The target was a bacterial protein, or possibly one domain of it, with weak similarity to a toxin.

Target sequence: MEFNWSDDKNNLLLELRNVCFEDVVTSISNGKLLNIEKNPSKNFDNQYCLVVEISHYVYVVPFIKDKDLFFLKTIFPSRKQTKKYLGG

The binder was an antibody Fv, numbered here sequentially along each chain.

Starting design: VH: QVQLQQSGPRLVRPSQTLSLTCAISGDSVSNRAPSWSWIRQSPSRGLEWLGRTFYHSRWRNDYAVSVKSRITVNPDTSRNQFTLQLNSVTPEDTALYYCARPPGHGAATAFGYWGQGTLVTVSS VL: QSALTQPASVSGSPGQSITISCTGTSSNIGGYEDVTWYQQHPDKAPKVLLYYGFERFSGVSSRFSGSKSGNTASLTISGLQAEDQADYHCSSASSSSGAVFGGGTKLTVL

Here is the predicted structure of the unmutated complex.
């Protein structure tokens, strides 16, 4: 898997969430990819989400796939997914 | 449960440095997910975020433009606390100062846990 | 002058619903989902009510809810009670660092 993202978005995520896209890649490499789900938004037919654990919490990472490239769009914290996968 | 306890002097002379400390219990200043902020409140300006420190691969700081040239926020991992230093104060820095932490993961611009507040008066 | 505009005061009677507005720009409320509401009683620190995704903080009554349209966020308090009398502040992430705040709204319960 190859990953890419917007550098401006990456810096913003650090300010807003204390996480960045490198954290997602590191978590996947450490076996913390919990699931891949289709984005439930009805307006994004080709969009999927990575479900990853970062520092004992679960985040949802929408992406667009073009061949072998995963373009990561953003990172959302998810209380629902944290309860589902980590019990809390 | 997370609790933030403030300490520091309540009267500071103009041109000197305002220094405050926030002691943390029920959490660690070194935790990656939270960030550690200072916010002040005055009748003329309302609530103002001043700056923060947080750990992400290294210790990092973000400061409000209005105070960026005068502010330092530092962690103290051995005492599980963080500090505010605001240099060259004027009477316009008179305010009620709070330390604060986000309510949860991924909400670094929201503040869910607050210290008790320290009213700092800058006066001759 | 506050980055976000709130009404200076609002009032309501017990049992009614009231809404407090918070208007910014595309550089804050309009461009960011990170909008937060606080309640502040006299001589107390602010208490967070709602944050990212209009999630209620632990222990906050479901009578408090939030929404956003364009550059305006709204806090709705249903079933108004005497203890709801307080100051209410909004804040938002912004294109500059940190959070920007509204000027606050004094809620009086009559």
């Amino acid at each position: 898997m190859e990953f890419n993202w917007s550098d401006d978005k990456n810096n913003l995520l650090l300010e807003l969430r204390n996480v960045c896209f490198e954290d997602v890649v590191t978590s996947i490499s450490n076996g913390k990819l919990l699931n891949i789900e289709k984005n439930p938004s009805k307006n994004f037919d080709n969009q999927y989400c990575l479900v990853v654990e970062i520092s004992h919490y679960v985040y949802v990472v929408p992406f667009i796939k073009d061949k072998d490239l995963f373009f990561l769009k953003t990172i959302f914290p998810s209380r629902k997914q944290t309860k589902k996968y980590l019990g809390g | 449960q997370v609790q933030l306890q403030q300490s520091g002097p309540r009267l500071v002379r103009p041109s000197q440095t305002l220094s405050l400390t926030c002691a943390i219990s029920g959490d660690s200043v070194s935790n990656r997910a939270p960030s550690w902020s200072w916010i002040r409140q005055s009748p003329s300006r309302g609530l103002e975020w001043l700056g923060r420190t947080f750990y992400h691969s290294r210790w990092r700081n973000d400061y409000a433009v209005s105070v960026k040239s005068r502010i330092t926020v530092n962690p103290d991992t051995s005492r599980n606390q963080f500090t505010l230093q605001l240099n060259s104060v004027t009477p316009e820095d008179t305010a009620l100062y709070y330390c604060a932490r986000p309510p949860g993961h991924g909400a670094a611009t929201a503040f869910g846990y607050w210290g008790q507040g320290t009213l700092v008066t800058v006066s001759s | 002058q506050s980055a976000l505009t709130q009404p200076a005061s609002v009032s309501g009677s017990p049992g009614q619903s009231i809404t407090i507005s918070c208007t910014g720009t595309s550089s804050n409320i309009g461009g960011y989902e990170d909008v937060t509401w606080y309640q502040q009683h006299p001589d107390k620190a602010p208490k967070v009510l709602l944050y990212y995704g209009f999630e209620r903080f632990s222990g906050v009554s479901s009578r408090f809810s939030g929404s956003k349209s364009g550059n305006t966020a709204s806090l709705t308090i249903s079933g108004l009670q005497a203890e709801d009398q307080a100051d209410y502040h909004c804040s938002s992430a912004s294109s500059s660092s940190g959070a920007v705040f509204g000027g606050g709204t004094k809620l009086t319960v009559l």

The site centred on the target's helical residues L12, L14, E15, L16 and R17 and the loop residue N18, with D23, Y57, Y59, F76, P77 and R79 nearby. It thus mixed hydrophobic surface with charged and hydrogen-bonding groups. Nothing was measured experimentally; all structures and binding effects are computational predictions.

## Variant 1: heavy-chain F54M

Heavy-chain F54, in CDR-H2, lay against target L14 and N18, and F54M replaced its ring with a flexible chain. The modelled interface deteriorated sharply, and the starting design was kept. The variant could not be placed reliably on the target, so a need for the flat ring could only be inferred.

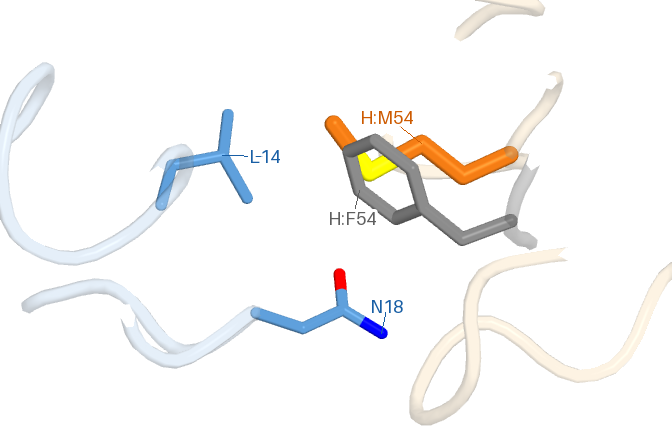
Heavy-chain F54M is shown beside target L14 and N18, with the old side chain gray, the new one orange and target residues blue. Throughout, dashed lines are the polar contacts of just the one model drawn; the text goes by what most predictions agree on, which may be fewer bonds.

## Variant 2: light-chain Y32G+D34A

Both swaps fell in CDR-L1, where light-chain Y32 covered target L12 and L16 and light-chain D34 formed a salt bridge with target R17. A large deterioration of the modelled interface followed. No dependable binding position emerged. Removing both a ring and a charge was probably costly, but their shares could not be separated.

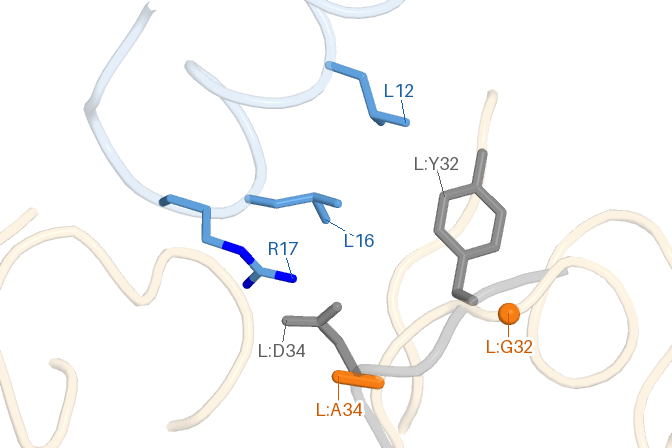
Light-chain Y32G+D34A is overlaid on the earlier design's pose, with target L12, L16 and R17.

## Variant 3: heavy-chain H105P

In CDR-H3, heavy-chain H105 rested against target Y57. With H105P the modelled interface improved, and this became the best design so far. Proline kept the Y57 contact, while heavy-chain R52 gained one with target E15. Because proline restricts the backbone, it may have held the loop in a suitable shape while offering a compact nonpolar surface to the tyrosine.

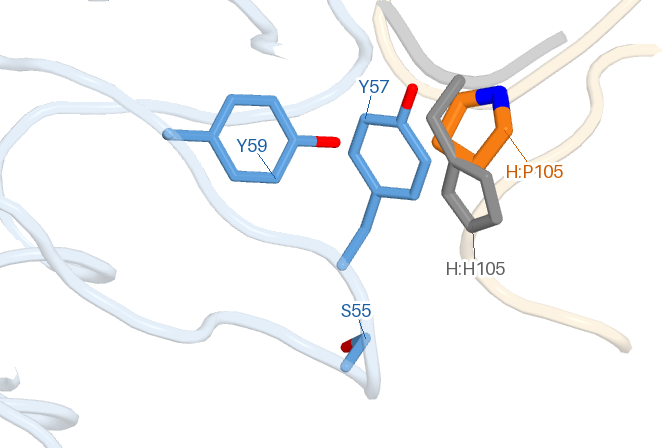
Heavy-chain H105P is shown with target S55, Y57 and Y59.

## Variant 4: heavy-chain F54M + light-chain Y52N

This variant replaced two aromatics: heavy-chain F54, which met target L14 and N18, and light-chain Y52 in CDR-L2, which lay against target R17, F76 and P77. The modelled interface deteriorated, and neither swap was kept. Methionine retained only N18, asparagine merely grazed P77, and heavy-chain R52 lost hydrogen bonds to the target. Reduced packing was a likely cause, though the contacts did not explain why the setback was milder than with F54M alone in the starting design.

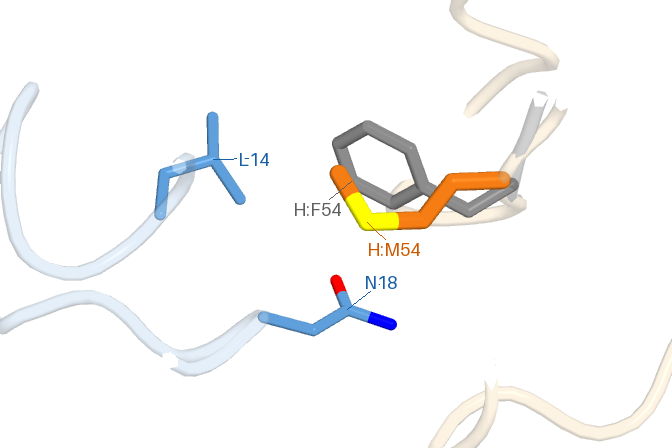
Heavy-chain F54M is shown with target L14 and N18.

## Variant 5: heavy-chain P105R

P105R put a long, positively charged side chain where the heavy-chain proline had touched target Y57. The modelled interface deteriorated severely, so proline stayed. There was no trustworthy pose to inspect, but arginine may have loosened the loop or fitted poorly in the space.

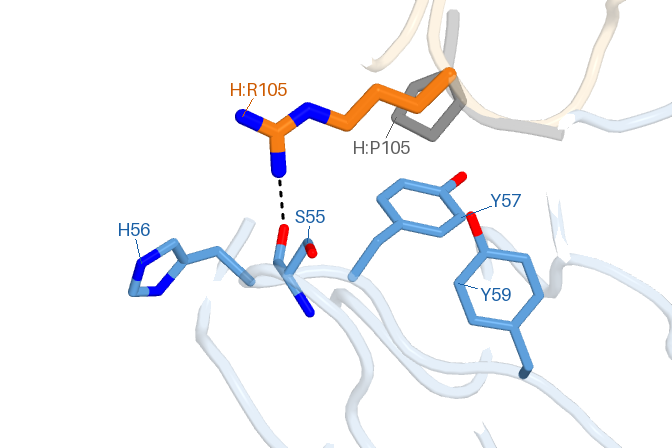
Heavy-chain P105R is shown with target S55, H56, Y57 and Y59.

## Variant 6: light-chain D34F

Light-chain D34, the salt-bridge partner of target R17, was changed on its own to phenylalanine. This brought a steep deterioration in the modelled interface, and the swap was dropped. The complex could not be modelled with confidence. A bulky neutral ring cannot form a salt bridge, so lost charge pairing, crowding or both were plausible causes.

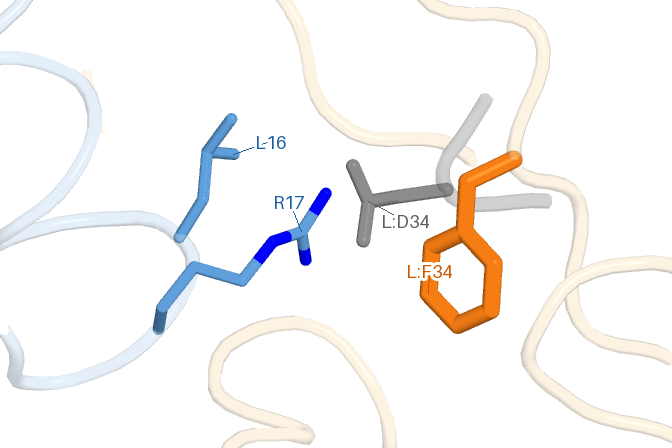
Light-chain D34F is overlaid on the earlier design's pose, with target L16 and R17.

## Variant 7: heavy-chain F54Q

F54Q substituted a polar amide for the heavy-chain ring that sat against target L14 and N18. The modelled interface deteriorated, and phenylalanine was retained. Glutamine still touched N18 and hydrogen-bonded to the L14 backbone, but packing against L14 disappeared, as did heavy-chain R52's hydrogen bonds to both residues. The new bond apparently did not repay those losses.

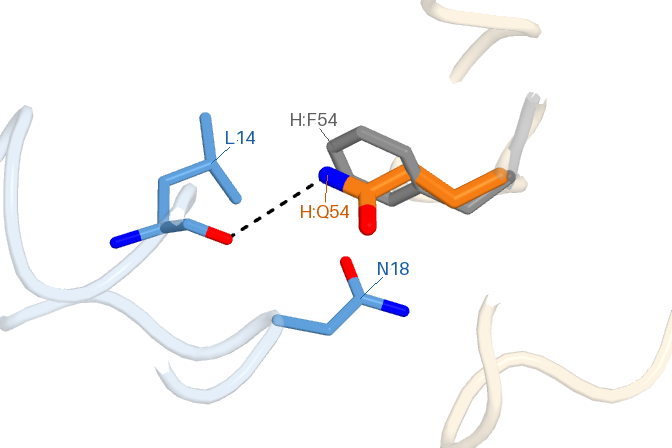
Heavy-chain F54Q is shown with target L14 and N18.

## Variant 8: heavy-chain R32N + light-chain A93F

Before these swaps, heavy-chain R32 in CDR-H1 made a salt bridge with target D23 and a hydrogen bond to target S55, while light-chain A93 in CDR-L3 only brushed target L16. The modelled interface improved, and both swaps entered the best design so far.

The asparagine made only faint contact with target N18 and S55, whereas the phenylalanine spread across target L12, E15 and L16. Covering more of the helix may have outweighed the lost salt bridge, but neither swap was tested alone, so the gain belonged to the pair.

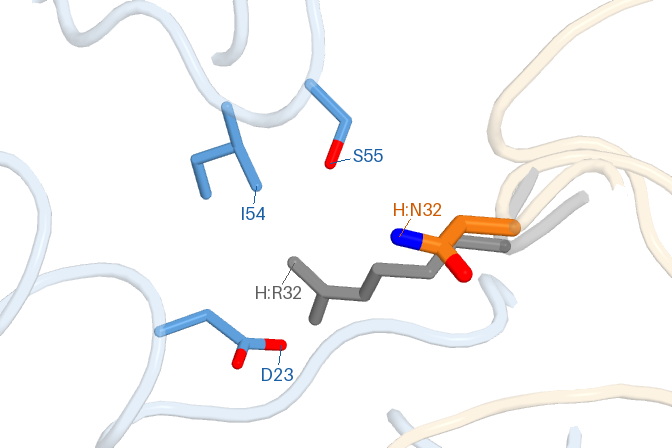
Heavy-chain R32N is shown with target D23, I54 and S55.

## Variant 9: light-chain Y32D

Light-chain Y32 now leaned on target L12, and Y32D exchanged it for a short acidic residue. The modelled interface deteriorated greatly, so tyrosine stayed. Aspartate formed a salt bridge with target K9 but gave up L12, and heavy-chain R60 lost contact with target L14. Charge pairs must compete with water, and this one was probably a poor substitute for covering a leucine.

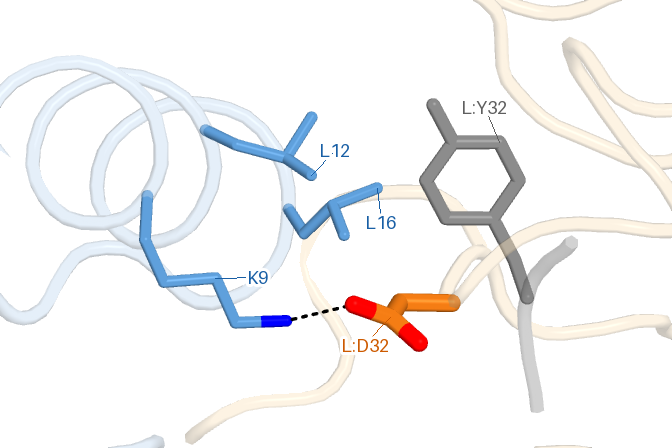
Light-chain Y32D is shown with target K9, L12 and L16.

## Variant 10: heavy-chain A108E + light-chain D34I

Heavy-chain A108 in CDR-H3 nestled against target L16 and R17, with a backbone-to-backbone hydrogen bond to L16. Light-chain D34 touched the same leucine and paired with R17. Swapping both caused the modelled interface to deteriorate sharply, and the pair was discarded.

Glutamate preserved alanine's contacts and also reached target N18. Isoleucine kept L16 but lacked the salt bridge, and light-chain Y52 came away from target F76 and P77. Losing the R17 pairing was a plausible cause, consistent with the other D34 swaps, although the glutamate could also have contributed.

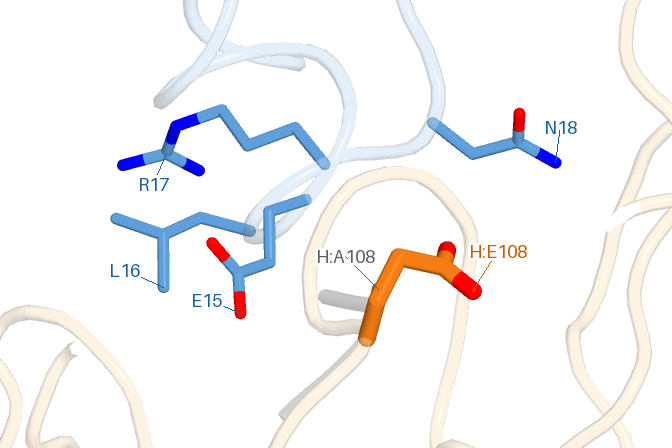
Heavy-chain A108E is shown with target E15, L16, R17 and N18.

## Variant 11: heavy-chain F54V

F54V placed a small branched side chain where heavy-chain F54 had spanned target L14 and N18. The deterioration in the modelled interface was large, and the swap was rejected. Valine scarcely reached N18, and although heavy-chain R60 gained hydrogen bonds, heavy-chain R52 lost its bond to N18 and G106 its bond to target R17. Hydrophobic character without reach seemed insufficient.

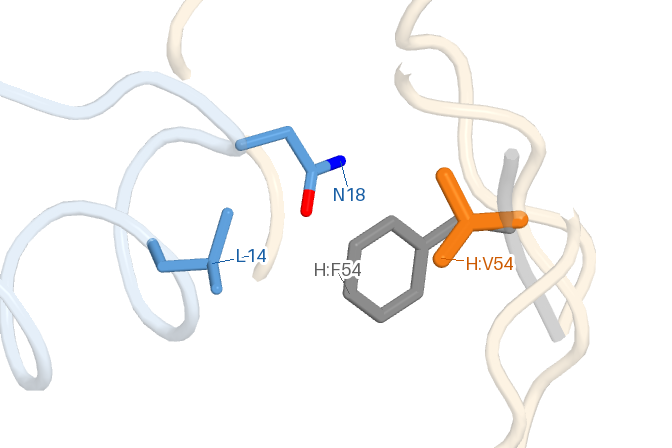
Heavy-chain F54V is shown with target L14 and N18.

## Variant 12: heavy-chain P34A

Heavy-chain P34, in CDR-H1, had only a glancing contact with target N18. P34A improved the modelled interface and was carried forward. The alanine backbone hydrogen-bonded to N18, although heavy-chain R52 lost its bond to the target's E15 backbone. Proline lacks a backbone NH and limits local geometry, so replacing it may have made the new bond possible.

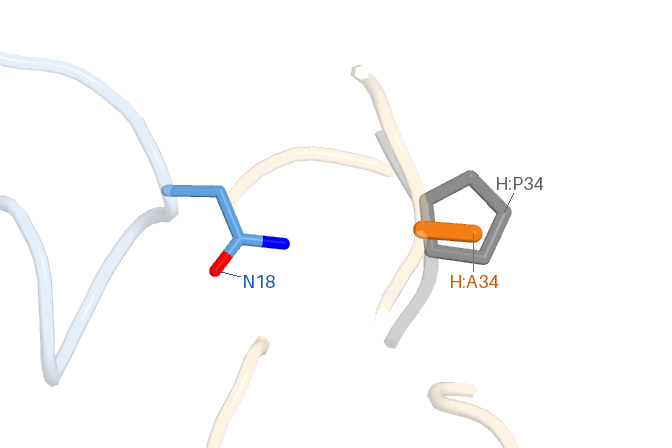
Heavy-chain P34A is shown with target N18.

## Variant 13: heavy-chain S35Q

The neighbouring heavy-chain S35 lightly touched target N18, and S35Q lengthened its side chain. The modelled interface deteriorated, leaving the best design so far unchanged. Glutamine pressed against N18, but heavy-chain A34 and R52 lost their hydrogen bonds to it. Despite new bonds elsewhere, the extra bulk probably disturbed a well-fitted polar network.

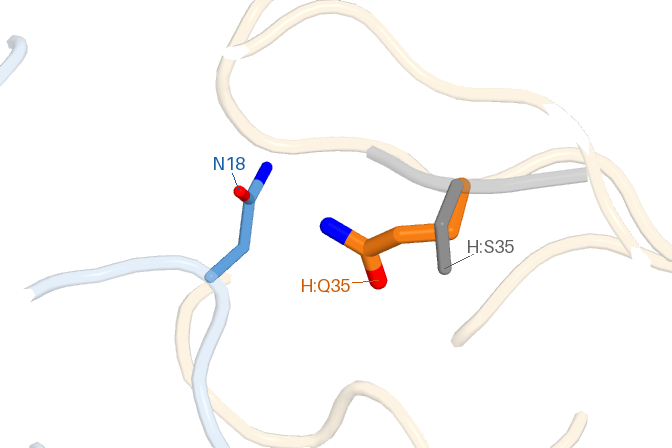
Heavy-chain S35Q is shown with target N18.

## Variant 14: heavy-chain P105M

Methionine took the place of heavy-chain P105, which sat against target Y57. The modelled interface deteriorated steeply, and proline was kept. Methionine reached both target Y57 and Y59, while heavy-chain F54 lost contact with target N18. Together with the histidine and arginine results, this suggested that loop shape mattered more here than additional contact.

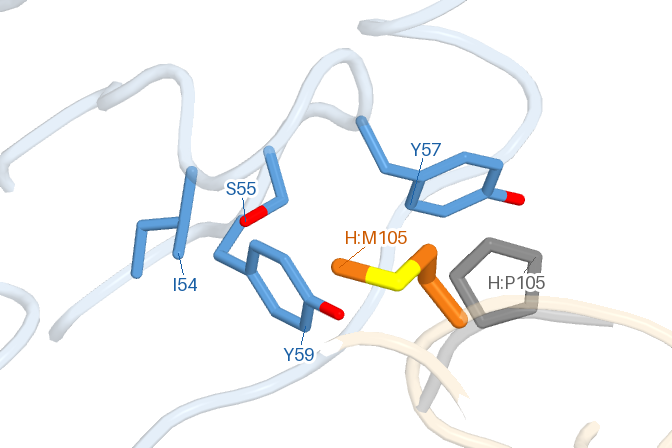
Heavy-chain P105M is shown with target I54, S55, Y57 and Y59.

## Variant 15: heavy-chain F54I

F54I set a branched aliphatic residue where the heavy-chain ring had met target L14 and N18. The result was a deterioration of the modelled interface, and the swap was not kept. Isoleucine touched N18 but not L14, and the hydrogen bonds around N18 rearranged. Like the other replacements here, it seemed unable to reproduce the ring's fit across both residues.

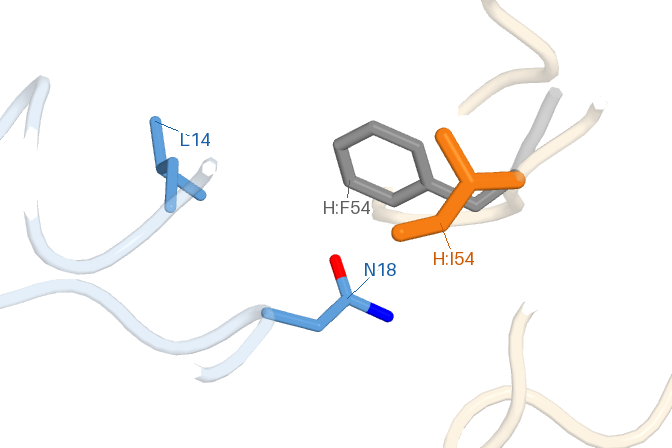
Heavy-chain F54I is shown with target L14 and N18.

## Variant 16: heavy-chain R52W+A107S

Heavy-chain R52 in CDR-H2 hydrogen-bonded to target N18 and the L14 backbone, while heavy-chain A107 in CDR-H3 just skimmed target L16. With both swapped, the modelled interface deteriorated, and neither change was retained. Tryptophan lay against target E15 without arginine's bonds, and serine remained marginal. Heavy-chain A34 also lost its bond to N18, and packing on target L14 and L16 thinned. The disrupted polar network was a likely cause, though neither swap was isolated.

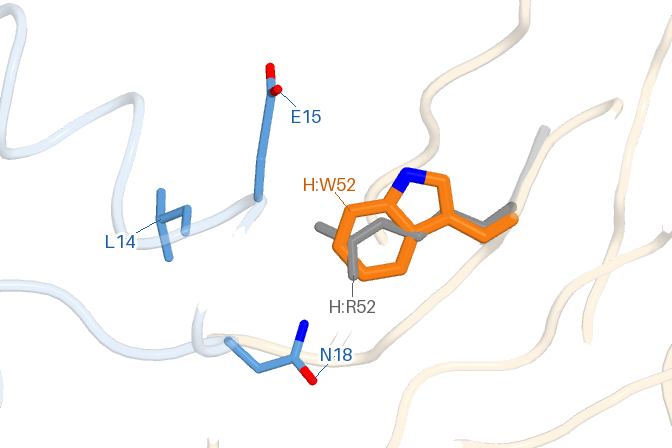
Heavy-chain R52W is shown with target L14, E15 and N18.

## The best design and what the target wants

The overall best was variant 12, carrying heavy-chain R32N+P34A+H105P and light-chain A93F. Its modelled interface was greatly improved over the start and was predicted with confidence.

Final design: VH: QVQLQQSGPRLVRPSQTLSLTCAISGDSVSNNAASWSWIRQSPSRGLEWLGRTFYHSRWRNDYAVSVKSRITVNPDTSRNQFTLQLNSVTPEDTALYYCARPPGPGAATAFGYWGQGTLVTVSS VL: QSALTQPASVSGSPGQSITISCTGTSSNIGGYEDVTWYQQHPDKAPKVLLYYGFERFSGVSSRFSGSKSGNTASLTISGLQAEDQADYHCSSFSSSSGAVFGGGTKLTVL

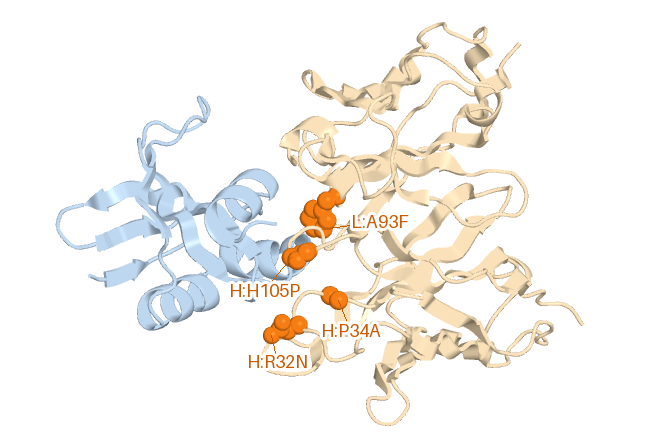
The whole final complex is shown with the target pale blue, the binder pale orange and side chains that differ from the start as orange spheres.

The predictions favored aromatic cover for the target's helix: heavy-chain F54 across L14 and N18, and light-chain Y32 and F93 over L12 and L16, with F93 assessed only alongside heavy-chain N32. They also favored an acidic partner for target R17 at light-chain 34, and hydrogen bonds to target N18 from heavy-chain R52 and the backbone of heavy-chain A34, with a small serine next door. Proline was preferred at heavy-chain 105, against target Y57. Light-chain Y52 on target R17, F76 and P77, a salt bridge from light-chain E55 to target R79, and backbone bonds from heavy-chain G106 and A108 extended the interface, though none was tested alone.

The changes to avoid, on these predictions, were replacing the rings over the helix with aliphatic or polar residues, removing the charge facing target R17, crowding target N18, and putting long flexible side chains at heavy-chain 105.